A Nanobody on a PIN Domain Protein: The Interface Residue by Residue

The target was a PIN domain-containing protein from the Methanomada group of archaea, and the sequence shown may be one domain of it. PIN domains are best known as nucleases that cut RNA.

Target sequence: MQKHKSTDYNRNAICSIRILPDICVLISHNLSRLIKLGFIEGFEIVLPDFIEFTVDVLCDGRLKAGFYSEIAELKRLETKRKINILYCDYGKPLPINRRELIRMEDEFILEIAVATNSILLTSDKSLKEEAASVKQPVVYIPPRFQKNIKELAGELD

The binder was a nanobody, a single antibody domain that reaches its target mainly through three loops, CDR1 to CDR3. Its residues are numbered straight along the chain shown, not by an antibody scheme.

Starting binder sequence: QVQLQESGGGLVQAGGSLRLSCAASGSIVEIDEMGWYRQAPGKQRELVAVINGVIALYADSVKGRFTISRDNAKNTVYLQMDSLRPEDTAVYYCNAQNFDEPGVQYWGQGTQVTVSS

The predicted pose of the binder on its target:
Amino acid sequence: MQKHKSTDYNRNAICSIRILPDICVLISHNLSRLIKLGFIEGFEIVLPDFIEFTVDVLCDGRLKAGFYSEIAELKRLETKRKINILYCDYGKPLPINRRELIRMEDEFILEIAVATNSILLTSDKSLKEEAASVKQPVVYIPPRFQKNIKELAGELD
Amino acid sequence: QVQLQESGGGLVQAGGSLRLSCAASGSIVEIDEMGWYRQAPGKQRELVAVINGVIALYADSVKGRFTISRDNAKNTVYLQMDSLRPEDTAVYYCNAQNFDEPGVQYWGQGTQVTVSS
């Protein structure tokens, strides 16, 4: 017979915070910088299963290299117990057509954020506005904050 | 009250498979996410796999080896565990959450999974 203590149902327990970064945040390396600076240490980072496919289809070699460099850094940070990486199985068919993928990517990302109760981390103003319109938690990183993050991390132009 | 009844644990050799089941019953509660956490001796409880609708999250350590599924009509979640390793040895706990009221979680009693070399 299963037993439940009232404290196990209690809302006093602290749940892990989930962060869902968009591709632009990953390519810019702002996520790994924020983790190293201690702003999001101990959080769960949600990575959609389709994100590598999307980068391979939509990004040139320089941007691809930036993306995969960030993924490697996130795995290193996980090994150091700074974060936990969660892999998202989206579970639905994706368009293989590049034009459709560009058009629909924001919908996929937002749907995942809602379903997984994740805070969306984005540098895309239109995605930030879409998330706000459905009251999904979102953190927006405008261009001037990206420079400030680099300066705090000790990375000069 | 929501009650979670787990089954399917046991002893298995490395490379083998097990399937865990967890049925939810009791008071009507909107359950957004169900899944499995595990705790090995001396370690903190960690997420293994959780699912909401068809969207699932997996820990890196089990991705590609474990598959979570949910039968919404029966309020039951299943964890198919393939290619088991000794480091998967732990007590596996079913969990159900409601996101609308933060911190509202339900836990099963736990089922032992032991993977021998």

Every structure below, and every effect on binding, is a model's prediction and not a laboratory result.

The site on the target combined a strand edge (Leu86 to Asp89), neighboring strand residues Arg18 and Val46, and a helix end at Ala115 and Thr116. It offered a greasy patch, one positive charge at Arg18, and exposed backbone. In the starting model, the binder's CDR2 did most of the work. Its Leu57 sat in the greasy patch, while the backbones of Ala56 and Tyr58 hydrogen-bonded to those of the target's Asp89 and Tyr87. From CDR1, the binder's Glu33 formed a salt bridge with the target's Arg18. This starting binder was the first template; a swap entered the template only when it improved the prediction.

1. Step 1 made the swap A56F in CDR2. The binder's Ala56 held a backbone-to-backbone hydrogen bond with the target's Asp89, and its own side chain was tiny. The swap was predicted to be strongly deleterious, so Ala56 stayed. The model found no docked arrangement it could trust, perhaps because a large aromatic ring had too little room there.

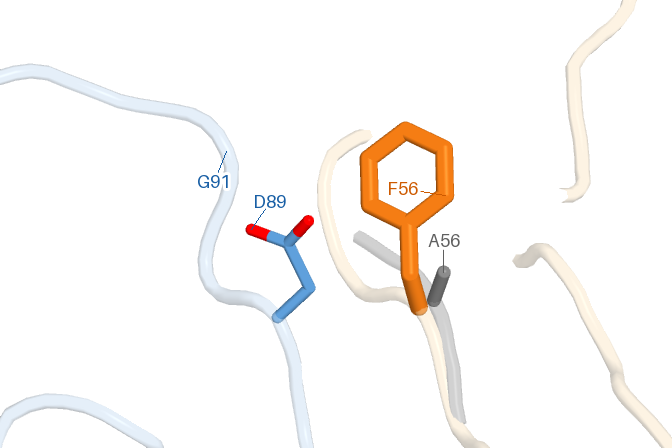
Close-up of A56F laid onto the earlier pose, with the old side chain gray, the new one orange, and the target's Asp89 and Gly91 blue. These views use one predicted model apiece and draw its polar contacts as dashes; the description keeps to bonds found in a majority of the models.

2. Step 2 made the swap N52W, also in CDR2. The side chain of the binder's Asn52 hydrogen-bonded to the backbone of the target's Ala115 and rested against that residue. With Trp52 the binder was far less likely to bind, by the model, and the template was unchanged. No reliable pose emerged. Trp is much bulkier than Asn and lacks its amide, which probably cost the hydrogen bond.

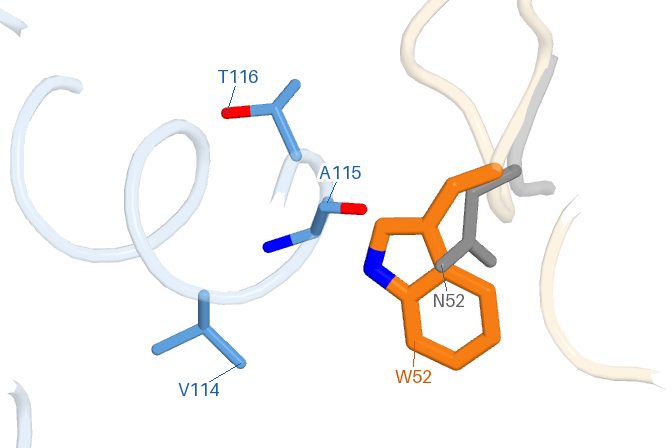
Close-up of N52W laid onto the earlier pose, with the target's Val114, Ala115 and Thr116.

3. Step 3 paired L57R in CDR2 with Y106S in CDR3. The binder's Leu57 nestled among the target's Arg18, Val46, Leu86, Cys88 and Thr116, whereas Tyr106 had no lasting contact. Together the swaps were predicted to destabilize the complex severely, and neither was kept. The docking became uncertain. A likely factor was the positive charge of Arg57, placed in a greasy patch beside the target's own Arg18, though the pair leaves each swap's share open.

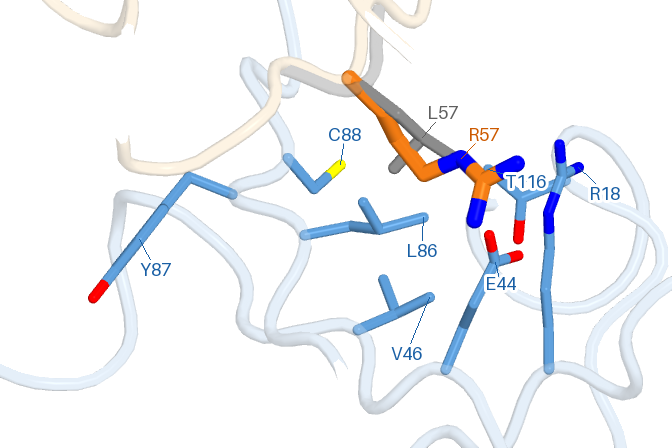
Close-up of L57R laid onto the earlier pose, with the target's Arg18, Glu44, Val46, Leu86, Tyr87, Cys88 and Thr116.

4. Step 4 tested L57K alone, at the same greasy contact with the target's Arg18, Val46, Leu86, Cys88 and Thr116. It was predicted to be strongly deleterious, and Leu57 remained in the template. Again the model could not place the binder with confidence. With no second swap to share the blame, the loss belonged to Lys57, whose positive charge probably suited neither the greasy neighbors nor Arg18.

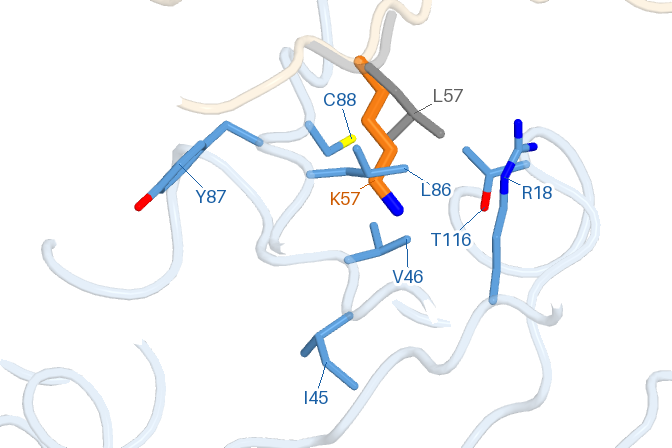
Close-up of L57K laid onto the earlier pose, with the target's Arg18, Ile45, Val46, Leu86, Tyr87, Cys88 and Thr116.

5. Step 5 combined A59S in CDR2 with Q105I in CDR3. Both old residues sat at the margin: the binder's Ala59 grazed the target's Ile85 and Leu86, and Gln105 grazed Asp8 and Cys15. The pair made binding far less likely, by the model, and was dropped. Ser59 still grazed the same strand, Ile105 now brushed Tyr9, and the binder's Val54 lost its contacts with the target's Gly91 and Lys92. These modest changes do not explain so large a drop.

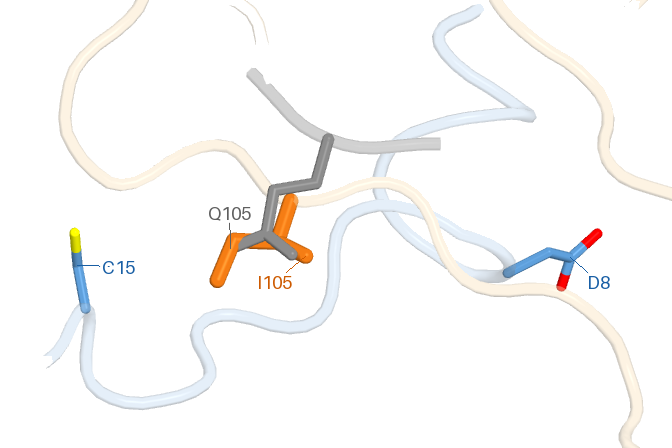
Close-up of Q105I, with the target's Asp8 and Cys15.

6. Step 6 joined two CDR2 swaps, I55L and A56D. The binder's Ile55 packed against the target's Tyr90, Glu111, Ile112 and Ala115, next to Ala56 and its backbone bond with Asp89. The combination was predicted to be strongly deleterious, leaving the template as it was. The binder shifted, and Leu55 turned toward Cys88 and Thr116 while keeping Ile112 and Ala115. Asp56 kept the backbone bond but brought a negative charge near the target's Asp89, a plausible source of repulsion. The separate effects are unknown.

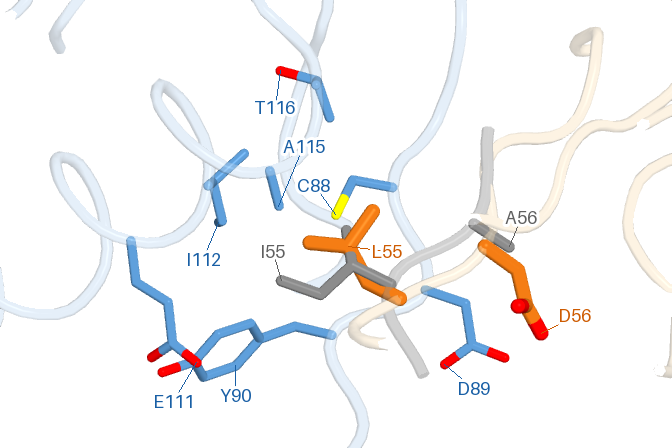
Close-up of I55L and A56D, with the target's Cys88, Asp89, Tyr90, Glu111, Ile112, Ala115 and Thr116.

7. Step 7 brought two CDR1 swaps, I31F and E33Q. The binder's Ile31 had no steady partner; its Glu33 formed the salt bridge with the target's Arg18. The complex was predicted to be greatly destabilized, and both old residues were retained. No dependable pose was left to inspect. Gln is close to Glu in size but uncharged, so losing the salt bridge may have mattered, although I31F could have contributed.

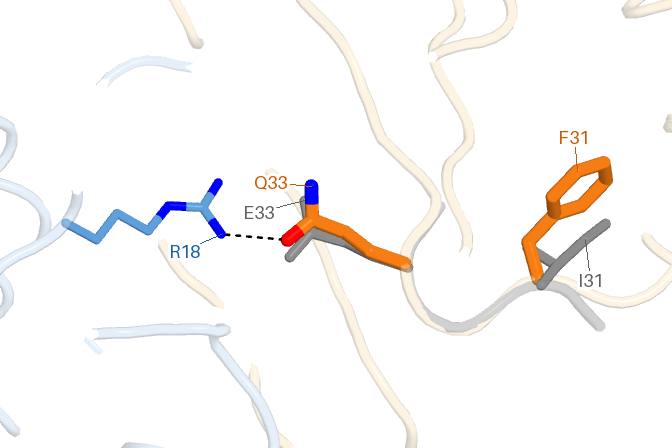
Close-up of I31F and E33Q, with the target's Arg18.

8. Step 8 paired L57F in CDR2 with P102I in CDR3. Leu57 filled the greasy patch around the target's Val46, Leu86 and Cys88, while the binder's Pro102 touched nothing consistently. By the model, this version was far less likely to bind, and the template did not change. Its pose could not be trusted. Phe57 is greasy like Leu but larger, so size may have been the trouble; the pairing prevents a firm verdict.

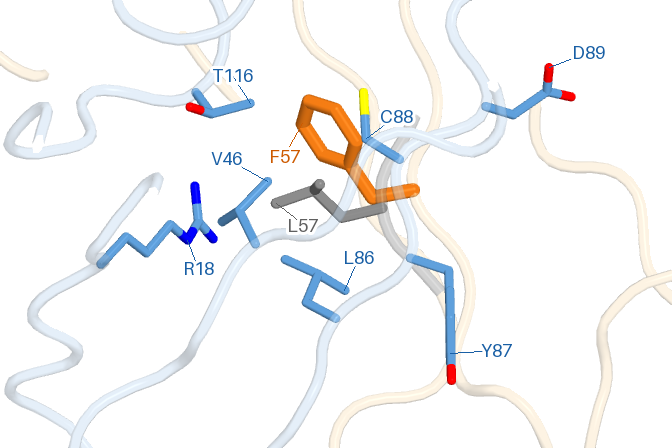
Close-up of L57F, with the target's Arg18, Val46, Leu86, Tyr87, Cys88, Asp89 and Thr116.

9. Step 9 altered neighbors in CDR2, V54I and I55L. The binder's Val54 lay against the target's Gly91 and Lys92, and Ile55 against Tyr90, Glu111, Ile112 and Ala115. The double swap was predicted to be strongly deleterious and went no further. The binder moved: Ile54 merely skimmed Asp89 and Tyr90, Leu55 met Cys88 and Ile112, and the unchanged Leu57 lost Val46 and Leu86. The weakened hold of Leu57 probably hurt, but the swap responsible cannot be singled out.

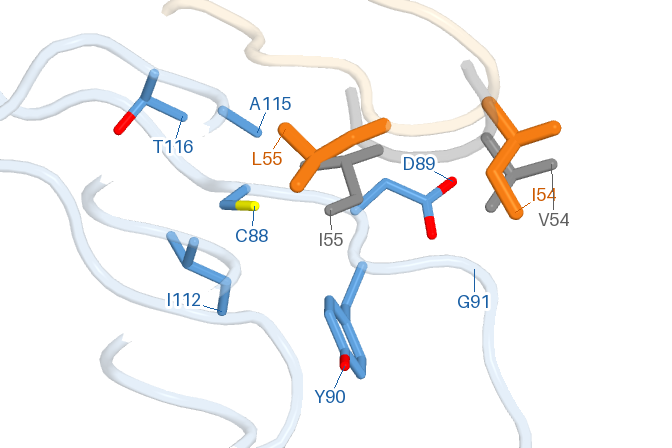
Close-up of V54I and I55L, with the target's Cys88, Asp89, Tyr90, Gly91, Ile112, Ala115 and Thr116.

10. Step 10 made the single swap E33Y in CDR1, at the salt bridge with the target's Arg18. It was predicted to destabilize the complex badly, so Glu33 stayed in place. The binder docked differently, with Tyr33 packing on the target's Pro142 and hydrogen-bonding to Arg144. Tyr carries no negative charge to pair with Arg18, which may be why the original arrangement was lost.

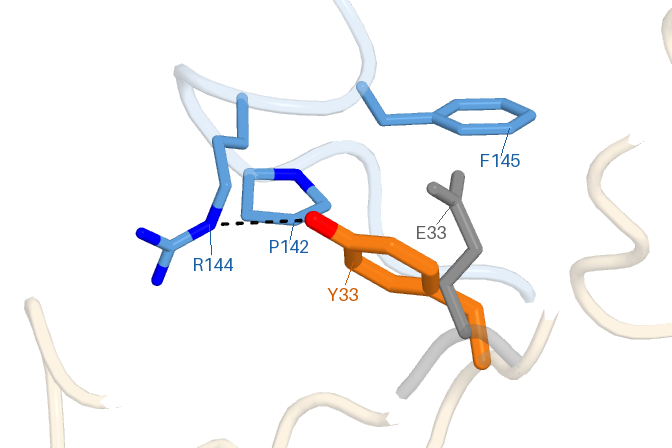
Close-up of E33Y, the old binder laid onto the new pose, with the target's Pro142, Arg144 and Phe145.

11. Step 11 put E33D in CDR1 together with E101Y in CDR3. Glu33 again faced the target's Arg18, and the binder's Glu101 had no stable contact. The pair was predicted to be strongly deleterious, and the template kept both Glu residues. No pose earned confidence. Asp preserves the negative charge on a shorter side chain, so reach may have been the problem, but E101Y clouds the reading.

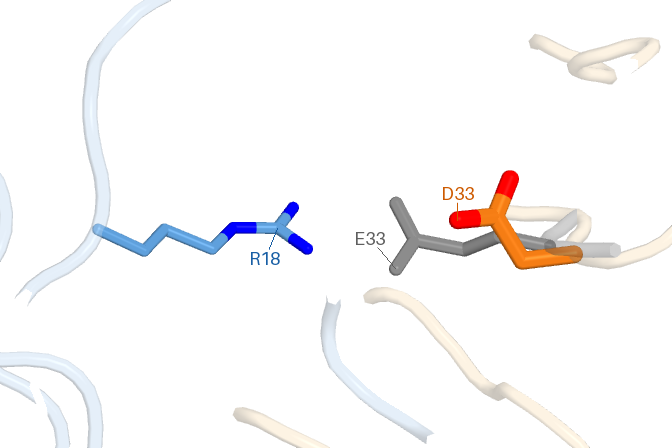
Close-up of E33D laid onto the earlier pose, with the target's Arg18.

12. Step 12 took Q105I by itself. The binder's Gln105, in CDR3, lightly touched the target's Asp8 and Cys15. The swap was predicted to be clearly deleterious, though less severely than when joined with A59S, and Gln105 was kept. The binder shifted, and Ile105 made light contact with Asn10, Ile14 and Cys15. Replacing a polar side chain with a greasy one may have suited this margin poorly; the contacts alone do not settle it.

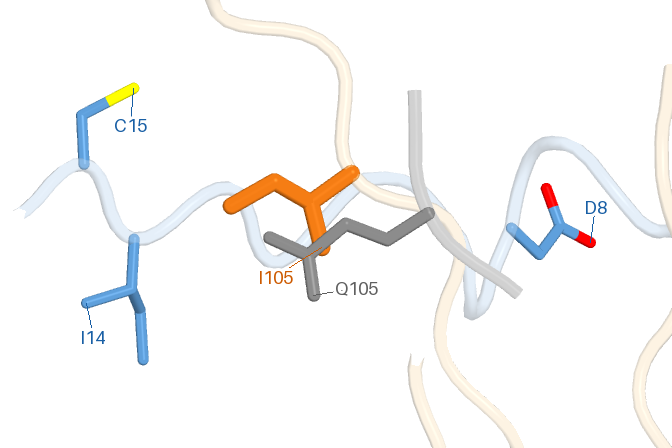
Close-up of Q105I, with the target's Asp8, Ile14 and Cys15.

13. Step 13 joined V29F in CDR1 with I55V in CDR2. The binder's Val29 had no steady contact, while Ile55 packed on the target's Tyr90, Glu111, Ile112 and Ala115. This pair was predicted to be beneficial, and both swaps entered the template. Phe29 still touched nothing lastingly. Val55 met Cys88 and Tyr90, and Val54 exchanged Gly91 and Lys92 for Glu111 and Ala115. The smaller Val55 may have let the loop settle differently, but the gain cannot be assigned to either swap.

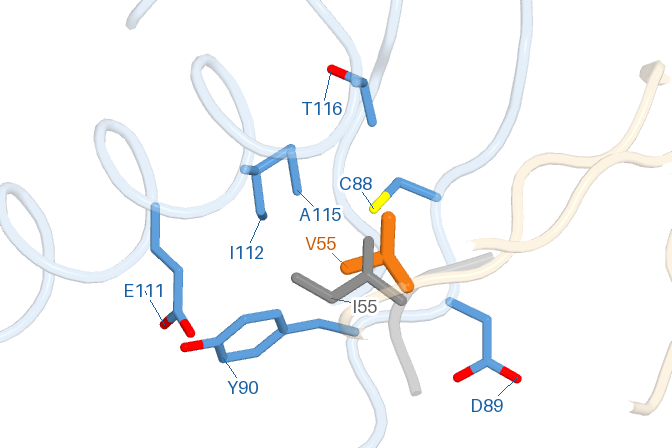
Close-up of I55V, with the target's Cys88, Asp89, Tyr90, Glu111, Ile112, Ala115 and Thr116.

14. Step 14 made the swap E33W in the new template, where Glu33 still held its salt bridge with the target's Arg18. The result was far less likely to bind, by the model, and Glu33 remained. Trp33 packed on Arg18 and Thr116, but the pose shifted, and the binder's Val54, Val55 and Phe99 lost contacts with Glu111, Tyr90 and Thr116 respectively. Touching Arg18 evidently did not make up for the missing charge and the displaced neighbors.

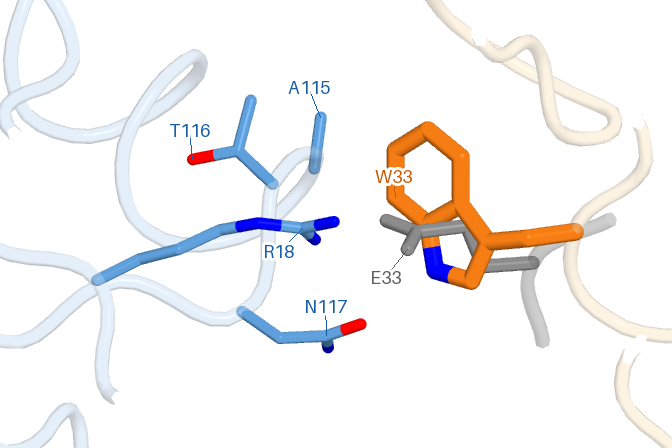
Close-up of E33W, with the target's Arg18, Ala115, Thr116 and Asn117.

15. Step 15 made the swap V54R in CDR2. In the current template, the binder's Val54 rested on the target's Glu111 and Ala115. The swap was predicted to stabilize the complex, and Arg54 joined the template. It packed across Tyr90, Gly91 and Lys92 as the binder shifted; Val55 regained Ala115, Leu57 regained Val46, and Gln105 reached Ala13. Arg54 lay near the like charge of Lys92, so charge attraction to that residue is not the explanation. Its longer side chain may simply have covered more surface.

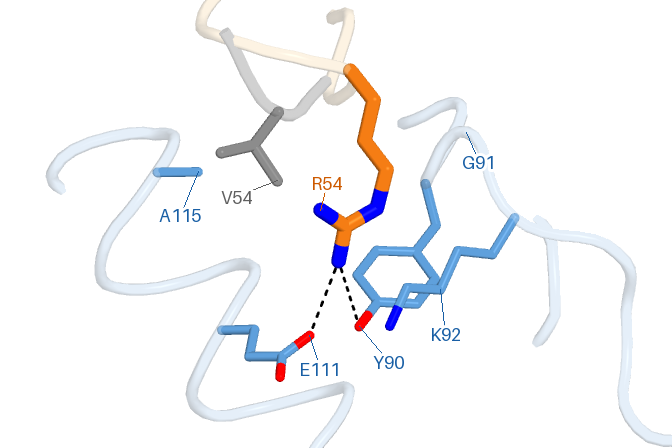
Close-up of V54R, with the target's Tyr90, Gly91, Lys92, Glu111 and Ala115.

16. Step 16 combined L57F in CDR2 with V104T in CDR3. Leu57 occupied its usual greasy patch, and the binder's Val104 packed on the target's Tyr9. The pair was predicted to be strongly deleterious, and neither swap was adopted. The model lost confidence in the docking. The larger Phe57 is again a reasonable suspect, with the polar Thr104 a possible contributor.

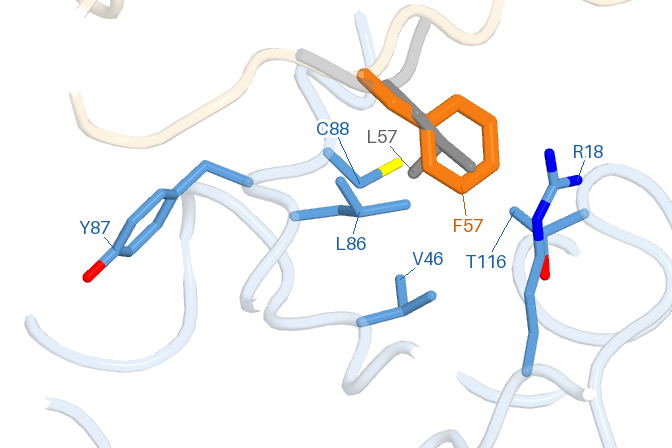
Close-up of L57F, with the target's Arg18, Val46, Leu86, Tyr87, Cys88 and Thr116.

17. Step 17 paired E33S in CDR1 with Y106H in CDR3. Glu33 carried the salt bridge to the target's Arg18, and the binder's Tyr106 had no steady contact. Together they were predicted to destabilize the complex severely, and the template stood. No trustworthy pose remained. Ser is short and uncharged, so it probably could not replace the salt bridge, though Y106H was not tested apart.

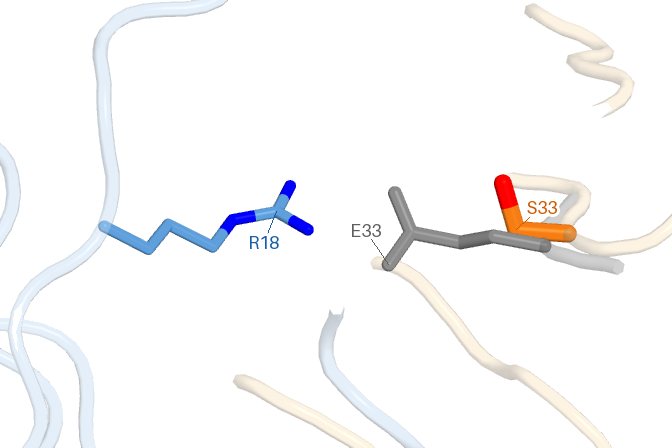
Close-up of E33S, with the target's Arg18.

18. Step 18 made the swap V104P in CDR3, where the binder's Val104 packed on the target's Tyr9. It was predicted to be neutral, and Val104 was retained. Pro104 had no steady contact with the target, which suggests that the touch on Tyr9 contributed little.

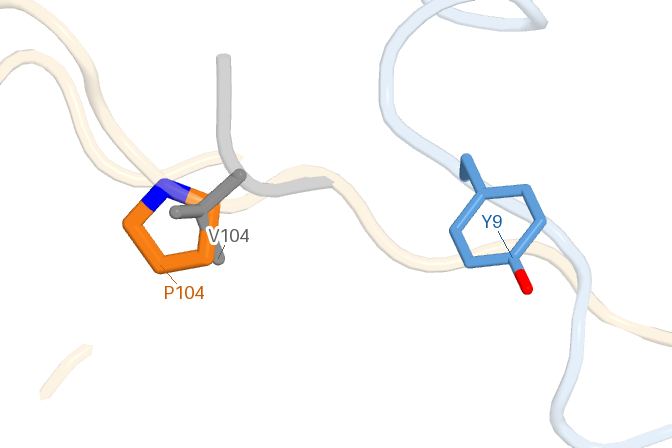
Close-up of V104P, with the target's Tyr9.

The best design was therefore the starting binder with V29F, I55V and V54R, and it was predicted to bind far better than the start.

Final binder sequence: QVQLQESGGGLVQAGGSLRLSCAASGSIFEIDEMGWYRQAPGKQRELVAVINGRVALYADSVKGRFTISRDNAKNTVYLQMDSLRPEDTAVYYCNAQNFDEPGVQYWGQGTQVTVSS

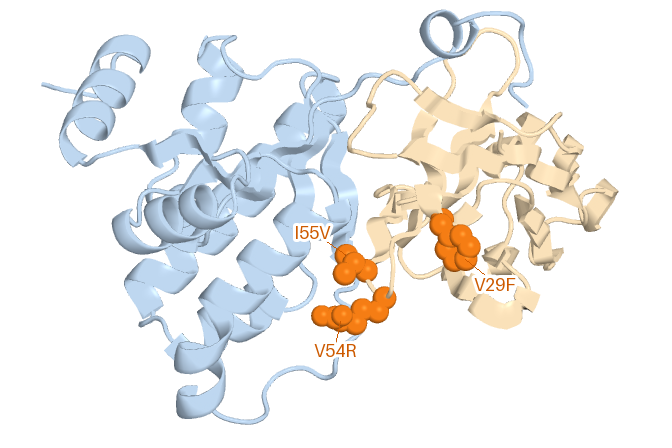
The whole final complex, with the target pale blue, the binder pale orange, and the side chains that differ from the start as orange spheres.

What this target wants from a binder, as far as the predictions show, is a close CDR2 fit backed by one well-placed negative charge. At position 57 they favor Leu, set among the target's Val46, Leu86 and Cys88. Lys failed there alone, and Arg and Phe failed in pairs, so both positive charge and extra bulk look unwise. At position 33 they favor Glu, facing Arg18. Tyr and Trp failed alone; Gln, Asp and Ser failed beside other swaps, so the case against those three is less certain.

Position 56 seems to need a small, uncharged residue beside Asp89: Phe failed alone, and Asp failed together with I55L. Asn52, whose side chain bonds to the backbone of Ala115, should not give way to Trp. At position 54 a long Arg over Tyr90 and Gly91 was favored, despite Lys92 nearby. Position 55 accepted Val in a winning pair, while Leu appeared in two losing ones.

Toward the edge, Gln105 is better left polar: in the final model it packs on Ala13 and hydrogen-bonds to the backbone of Ile14, and Ile was worse there. Position 104 tolerated Pro, so it looks like a freer place for change. The binder's Tyr58, Lys63 and Phe99 also line the interface but were never varied, so their importance remains an open question.